Student: The target is a LytTR family DNA-binding domain-containing protein from Eubacteriales, and the binder is a 67-residue miniprotein.

Target sequence: MKVKVEINPLYSEVHAILKSNSMTQEIEDIKNILESYNHVLMGYSDDNMTLLQYNEIYRIYTENQKVFAVTNKGKYLLKERLYEIEIMLSRHQFIKVSRFEIINVMQIQELENLYSGNIKIIFKYGESTFVSRRFVSQIKKKLGI

Starting design: QKEEVIEEGKEKIKDVEENYPLDEKTKKELKEIKQMVKDLEKDPNMSEYDIEDMEEMIRFRVEDIKN

Here is the predicted structure of the unmutated complex.
């Protein structure tokens, strides 16, 4: 692989262009590495915009037909739909726990098995959520249990 | 049936409010459960799977309050 860097004061942001004669696993791997460099979502609180680092987020969920991300500093509106967030985060340490919620695996403190066969997830900051039955197998696979 | 899930959710909320201590943790959980019922009422585009999933999540959260 050859890398070229072009510096021009007129560029408003960093762009990356991958050129190849075919779609290969190498292209996908490089693309994922580049996309993971940013590791941010744009969150909105009142009139403010905040860049949310992936590692700060522990829940992303729908409420009132809107999508919110939660960090230890508060709750932020996202402009993306939940399925778009799921795609963006599919190669990161996030997993869907229900049709309405995605969580950050790295923010899990404890998993409790419930009598009904479901799982309660306790986050490092003390909040909790639950895994819908349809998503239990995905959680177990992601966690290697 | 969506209407049945909504009615059952409201009954569970009332049961918790009338029969369980309402400390700050329970109030926060009830607020979230109330919002889930409200989402069921307001979203006409929920599929059968969405409704079933929401019913499960409401039930689990109510059971957690009671334990």
């Amino acid at each position: 692989m050859k890398v070229k860097v072009e510096i021009n004061p007129l560029y408003s942001e960093v762009h990356a262009i991958l050129k190849s004669n075919s779609m290969t696993q190498e292209i996908e791997d490089i693309k994922n590495i580049l996309e993971s460099y940013n590791h941010v979502l744009m969150g909105y609180s009142d009139d403010n915009m905040t860049l949310l680092q992936y590692n700060e987020i522990y829940r992303i969920y729908t409420e009132n037909q809107k999508v919110f991300a939660v960090t230890n500093k508060g709750k932020y509106l996202l402009k993306e739909r939940l399925y778009e967030i799921e795609i963006m985060l599919s190669r990161h340490q996030f997993i869907k726990v229900s049709r309405f919620e995605i969580i950050n695996v790295m923010q899990i403190q404890e998993l409790e098995n419930l009598y009904s066969g479901n799982i309660k997830i306790i986050f490092k900051y003390g909040e909790s959520t639950f895994v819908s039955r349809r998503f239990v197998s995905q959680i177990k696979k992601k966690l290697g249990i | 049936q969506k209407e049945e899930v909504i009615e059952e959710g409201k009954e569970k909320i009332k049961d918790v409010e009338e029969n369980y201590p309402l400390d700050e943790k329970t109030k926060k959980e009830l607020k979230e459960i109330k919002q889930m019922v409200k989402d069921l009422e307001k979203d006409p585009n929920m599929s059968e799977y969405d409704i079933e999933d929401m019913e499960e999540m409401i039930r689990f959260r109510v059971e957690d309050i009671k334990n």

How does the binder sit?

Tutor: Every structure here is modeled, so each effect on binding is a prediction rather than a measurement. Binder helix 2 lies along the target's R59, E63 and N64. On helix 3, D50, D53 and E56 meet the target's stretch from R99 to R133, while M57, F60 and R61 gather around the target's F130. This design is our first baseline.

Student: What happens to binding with D39->E/F60->L/R61->Y?

Tutor: It is predicted to weaken, so the baseline stays. E39 and L60 keep their predecessors' contacts. The new tyrosine still rests on the target's F130 and removes a positive charge near target R59, but lacks arginine's hydrogen bond to T129. That loss may matter, though no change is isolated.

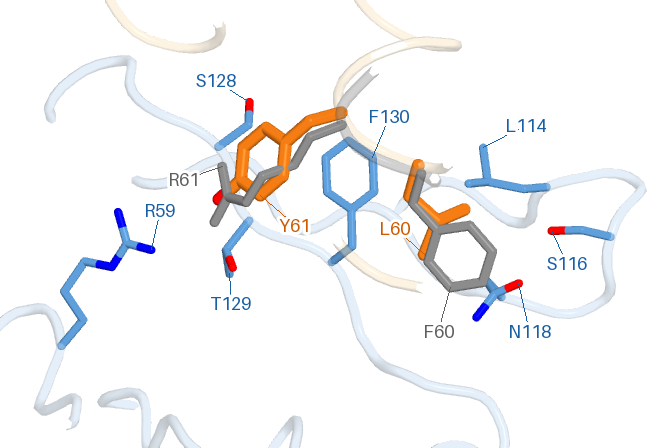
R61->Y and F60->L near target R59, N118, T129 and F130, with old side chains gray, new ones orange and target residues blue. Here and below, any dashes link polar atoms that lie close in one sampled model; the text counts only contacts that most of the models share.

Student: Is binding gained or reduced with Q1->M/E7->K/D53->S/E56->L?

Tutor: Sharply reduced, by prediction, with no reliable placement on the target. Binder positions 1 and 7 have no lasting contacts, so suspicion falls on the helix 3 acids. Both hydrogen-bond to target S132, and E56 pairs with R133. Serine is shorter, and leucine cannot supply that polar chemistry.

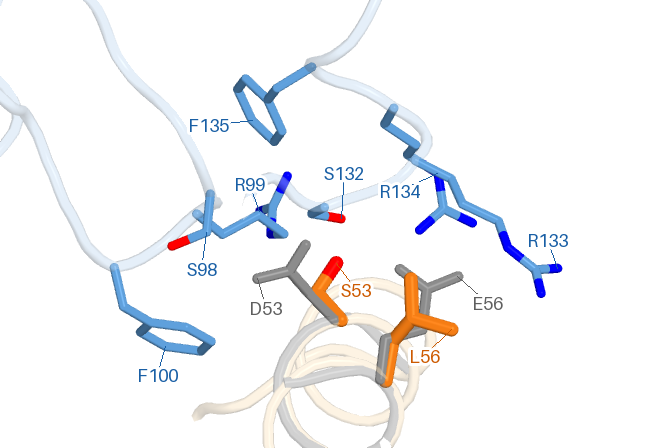
D53->S and E56->L overlaid on the baseline pose, near target R99, S132 and R133.

Student: Is Y49->W/D53->L/M54->G an improvement over the baseline?

Tutor: No, it is a large predicted step backward, and the docking is uncertain. Leucine cannot reproduce D53's hydrogen bonds to target S132 and the R99 backbone. The variant also enlarges the ring against target R134 and removes a side chain touching F100, so the cause remains open.

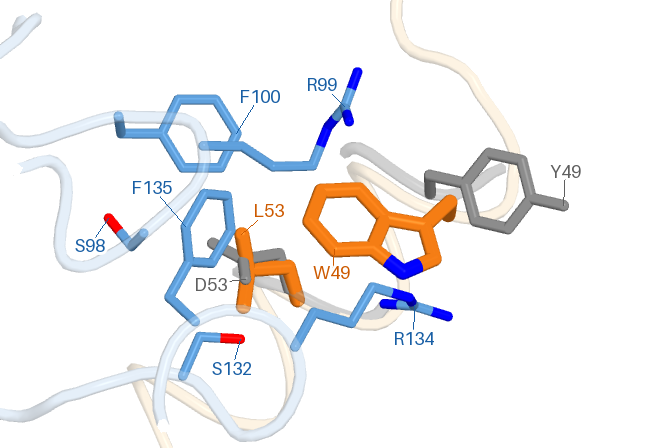
D53->L and Y49->W overlaid on the baseline pose, near target R99, S132 and R134.

Student: Could E32->P/D53->N/R61->D cost the binder some grip?

Tutor: Yes, the expected grip loosens greatly, and no dependable complex emerges. Proline removes a salt bridge to target R59 and may distort helix 2. Asparagine keeps D53's shape without its charge, in a basic neighborhood, and aspartate at 61 offers target F130 little surface.

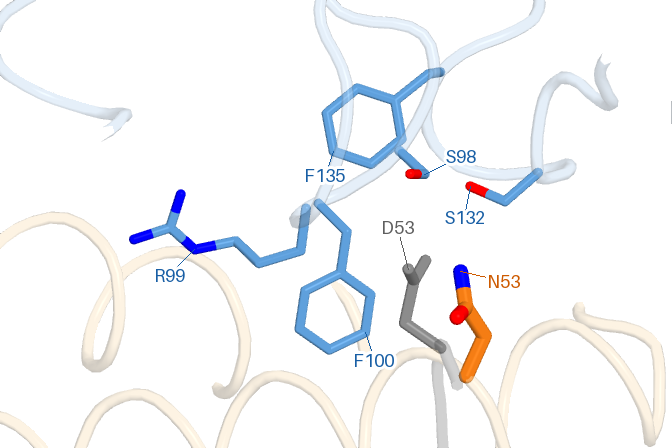
D53->N beside target S98, R99, F100 and S132.

Student: What is your best estimate for D39->P/Y49->M/R61->M: stronger, weaker or preserved binding?

Tutor: Much weaker, by this estimate, with the binding geometry unresolved. Proline may bend helix 2 where D39 bonds to the target's N64 backbone. The methionines remove a ring from beside target R134 and a hydrogen-bonding group from beside T129.

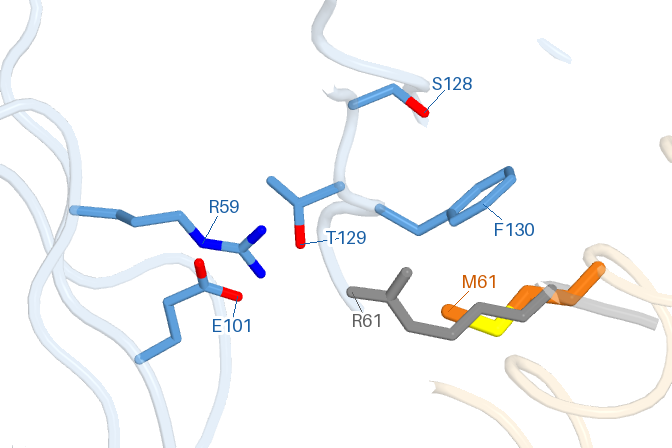
R61->M near target R59, T129 and F130.

Student: What happens if we go with D53->V/E56->K/M57->E/F60->M?

Tutor: Predicted binding falls steeply, and the binder finds no convincing position. Valine cannot make D53's hydrogen bonds, lysine brings positive charge toward target R133, and glutamate puts a charge where M57 covers target F130. Any of these could hurt, obscuring the effect of M60.

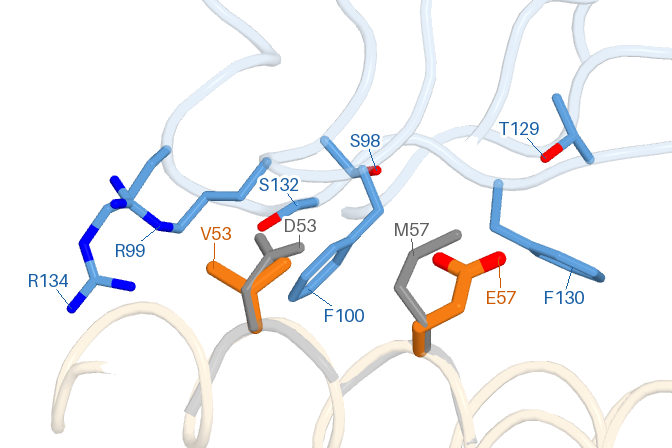
D53->V and M57->E overlaid on the baseline pose, near target S98, F130 and S132.

Student: Does D39->Y/D50->L/D53->Y/R59->W gain or reduce binding?

Tutor: It greatly reduces predicted binding, leaving no trustworthy arrangement. Replacing the binder's R59 removes a possible repulsion with target R133. However, D50's salt bridge to target R99 goes too, and bulky tyrosines probably fit poorly where short aspartates reach the target's backbone.

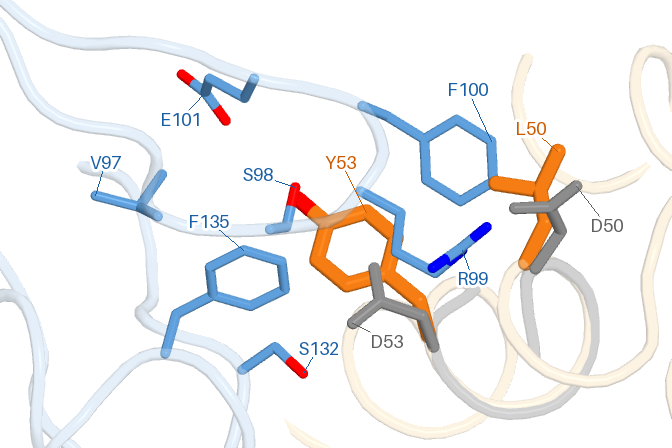
D53->Y and D50->L overlaid on the baseline pose, near target R99, F100 and S132.

Student: Does D43->T/E52->N/F60->R/R61->E improve on the baseline?

Tutor: No, it is predicted to be far worse, with no settled orientation. Arginine at 60 and glutamate at 61 crowd charges around the target's F130 ring, probably a poor trade for phenylalanine's packing. The binder also gives up E52's salt bridge to target R134 and alters its contact with Q65.

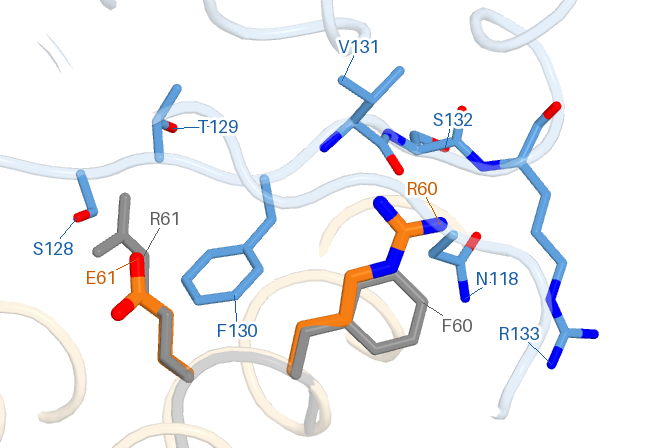
F60->R and R61->E overlaid on the baseline pose, near target N118, T129 and F130.

Student: Could K28->S/E32->M/F60->L loosen the grip?

Tutor: No, the predicted grip tightens, and this becomes the baseline. L60 keeps the contacts with target N118 and F130, while binder E56 gains a hydrogen bond to N118. Yet the binder loses salt bridges to target E127, R59 and R133, so the contacts do not readily explain the gain. L60 also appears in the first variant, which fares worse.

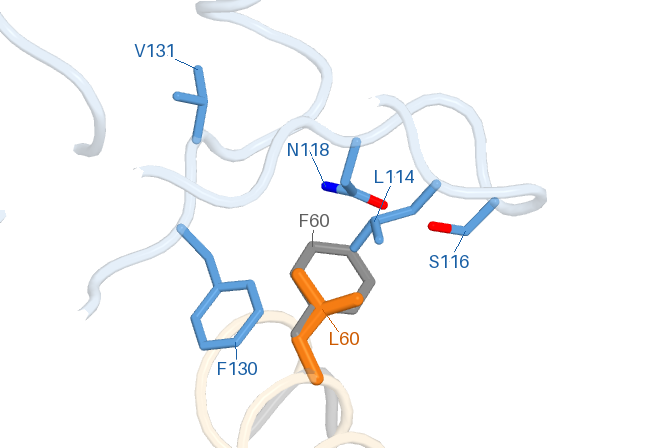
F60->L beside target L114, N118 and F130.

Student: By your estimate, does D39->E/E48->K/M54->G/R61->Y strengthen, weaken or preserve binding?

Tutor: It strengthens it, by this estimate, and all four changes enter the baseline. The longer E39 reaches target T62, Q65 and F100, bonding to the backbone of N64 and Q65. Binder Y61 rests on F130 and hydrogen-bonds to target R59 and T129. K48 has no lasting contact, and G54 only grazes F100, which binder M36 now meets. E39 and Y61 also occur in the first variant, so their value seems to depend on their neighbors.

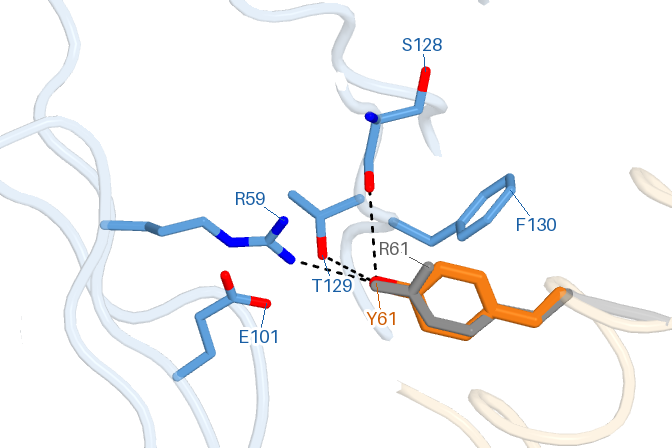
R61->Y near target R59, T129 and F130.

Student: What happens to binding with K42->Q/D43->W/L60->M/Y61->L?

Tutor: It gets much weaker in the prediction. Leucine at 61 still touches target F130 but has no hydroxyl for R59 and T129. W43 forfeits a salt bridge to target R99, and Q42 loses the hydrogen bond to N64. M60 adds contact with target S116, apparently too little to compensate.

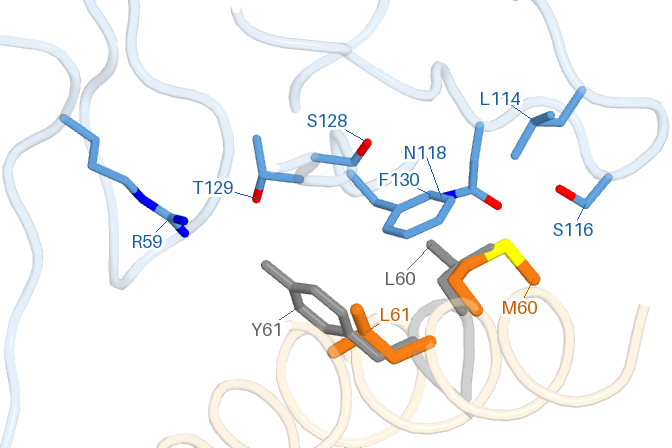
L60->M and Y61->L near target R59, S116, T129 and F130.

Student: Is binding gained or reduced with E29->R/E39->P/D53->E/M57->L?

Tutor: Greatly reduced, as modeled. E53 keeps the aspartate's polar bonds, and R29 gains one to target S128. But P39 loses the bonds to the target's N64 and Q65 backbone, and L57 leaves F130 for F100 and S132. The proline and the altered packing are plausible causes.

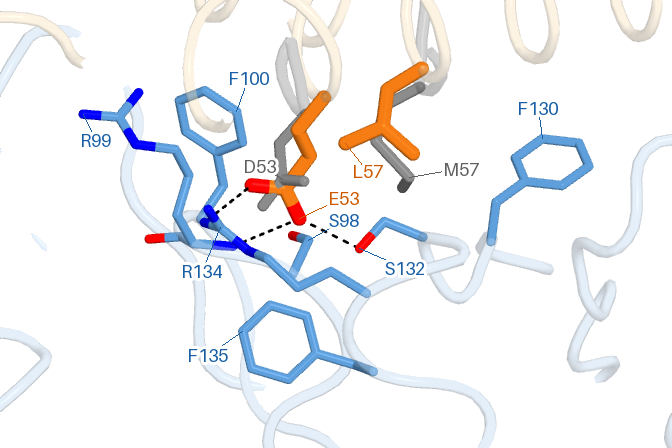
D53->E and M57->L near target R99, F100, F130 and S132.

Student: Is E39->A/P44->I/E56->A/L60->Y an improvement?

Tutor: No, it is a big predicted step backward, and the binder shifts. The alanines cannot keep the hydrogen bonds to target N64, Q65, N118 and R133. Y60 reaches toward target K120 and S128 but leaves N118, while I44 stays clear of the interface. Lost polar anchoring may explain the movement.

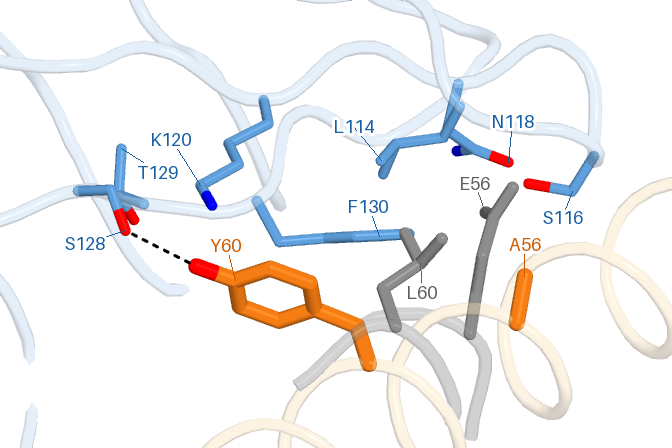
L60->Y and E56->A near target N118, K120, S128 and F130.

Student: Could Y49->F/D50->T/E56->D cost some grip?

Tutor: Yes, a great deal by prediction, and the placement becomes unreliable. Threonine gives up D50's salt bridges to target R99 and R134. Aspartate keeps E56's charge but may be too short to span target N118 and R133. F49 lacks only a hydroxyl.

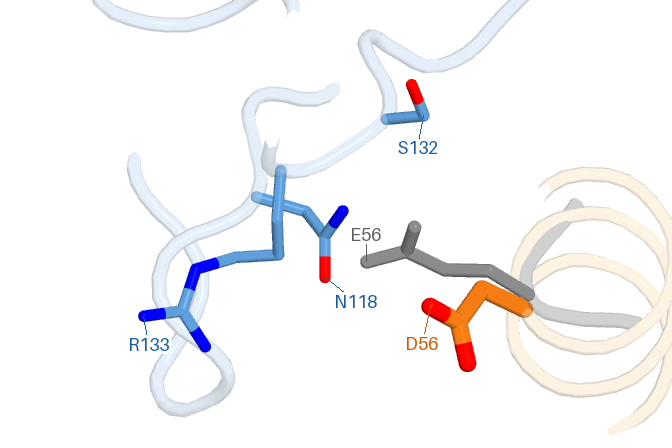
E56->D overlaid on the baseline pose, near target N118, S132 and R133.

Student: Would you estimate that Q35->E/Y49->F/D64->M strengthens, weakens or preserves binding?

Tutor: It roughly preserves it, by this estimate, so the baseline stays. E35 sits near the like-charged target E63 but bonds to the N64 backbone. M64 trades a salt bridge to target K120 for contact with S128. F49 still meets target R134, suggesting that the previous variant suffers mainly from its changes at 50 and 56.

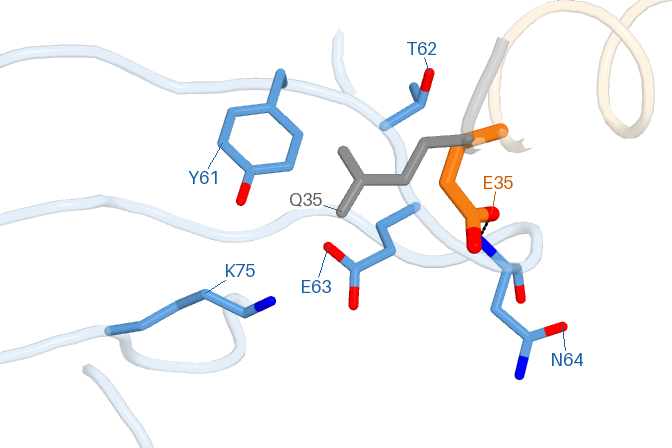
Q35->E beside target E63 and N64.

Student: What happens with S28->L/M36->W/Y49->W?

Tutor: Predicted binding is roughly unchanged, although the binder shifts, and the baseline stands. L28 exchanges a hydrogen bond to target E127 for packing on target R59 and Y61. W36 covers target R99 and F100, and W49 lies against R133 and R134. Lost hydrogen bonds to target E63 and N64 may offset the added surface.

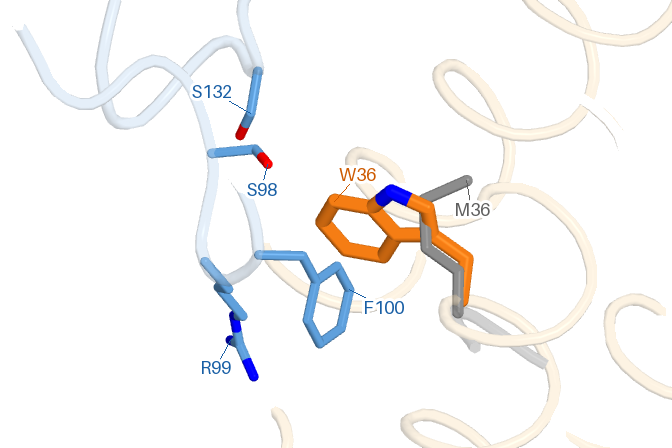
M36->W near target R99 and F100, with the old binder overlaid on the new pose.

Student: Is binding gained or reduced with M32->Y/Q35->I/E39->S?

Tutor: Neither; it is predicted to stay about level. Y32 hydrogen-bonds to target R59 and E127, and I35 lies against target Y61 and E63. These contacts may compensate for S39, which is too short to keep glutamate's bonds to the target backbone.

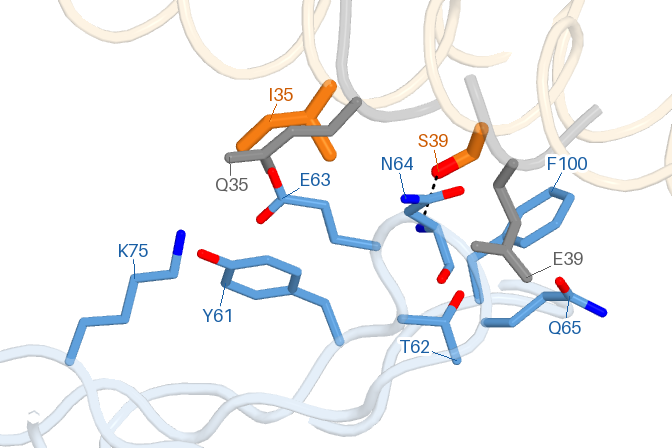
E39->S and Q35->I near target Y61, E63, N64 and Q65.

Student: Which design comes out best overall?

Tutor: The baseline carrying K28->S/E32->M/D39->E/E48->K/M54->G/F60->L/R61->Y. It is predicted to bind far better than the start, with a confidently modeled interface.

Final design: QKEEVIEEGKEKIKDVEENYPLDEKTKSELKMIKQMVKELEKDPNMSKYDIEDGEEMIRLYVEDIKN

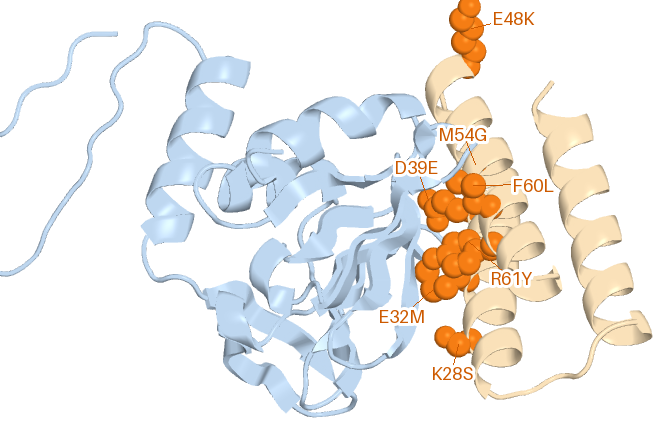
The final complex, with the target pale blue, the binder pale orange and changed side chains as orange spheres.

Student: So what does this target want from a binder?

Tutor: The predictions favor acids on helix 3: D50 for target R99 and R134, D53 for S132 and the R99 backbone, and E56 for N118 and R133. Around target F130, they favor hydrophobic packing from M57 and L60, plus a tyrosine at 61 whose hydroxyl reaches target R59 and T129. On helix 2, E39 suits the target's N64 and Q65 backbone, though serine is tolerated alongside other new contacts.

Binder positions 28, 32, 35, 36 and 64 allow more variety, and 49 accepts any of the aromatic rings tried. The predictions argue against prolines in helix 2, charged replacements at 57, 60 or 61, and replacing the acids at 50, 53 and 56. Because changes always come in groups, each of these preferences is an inference.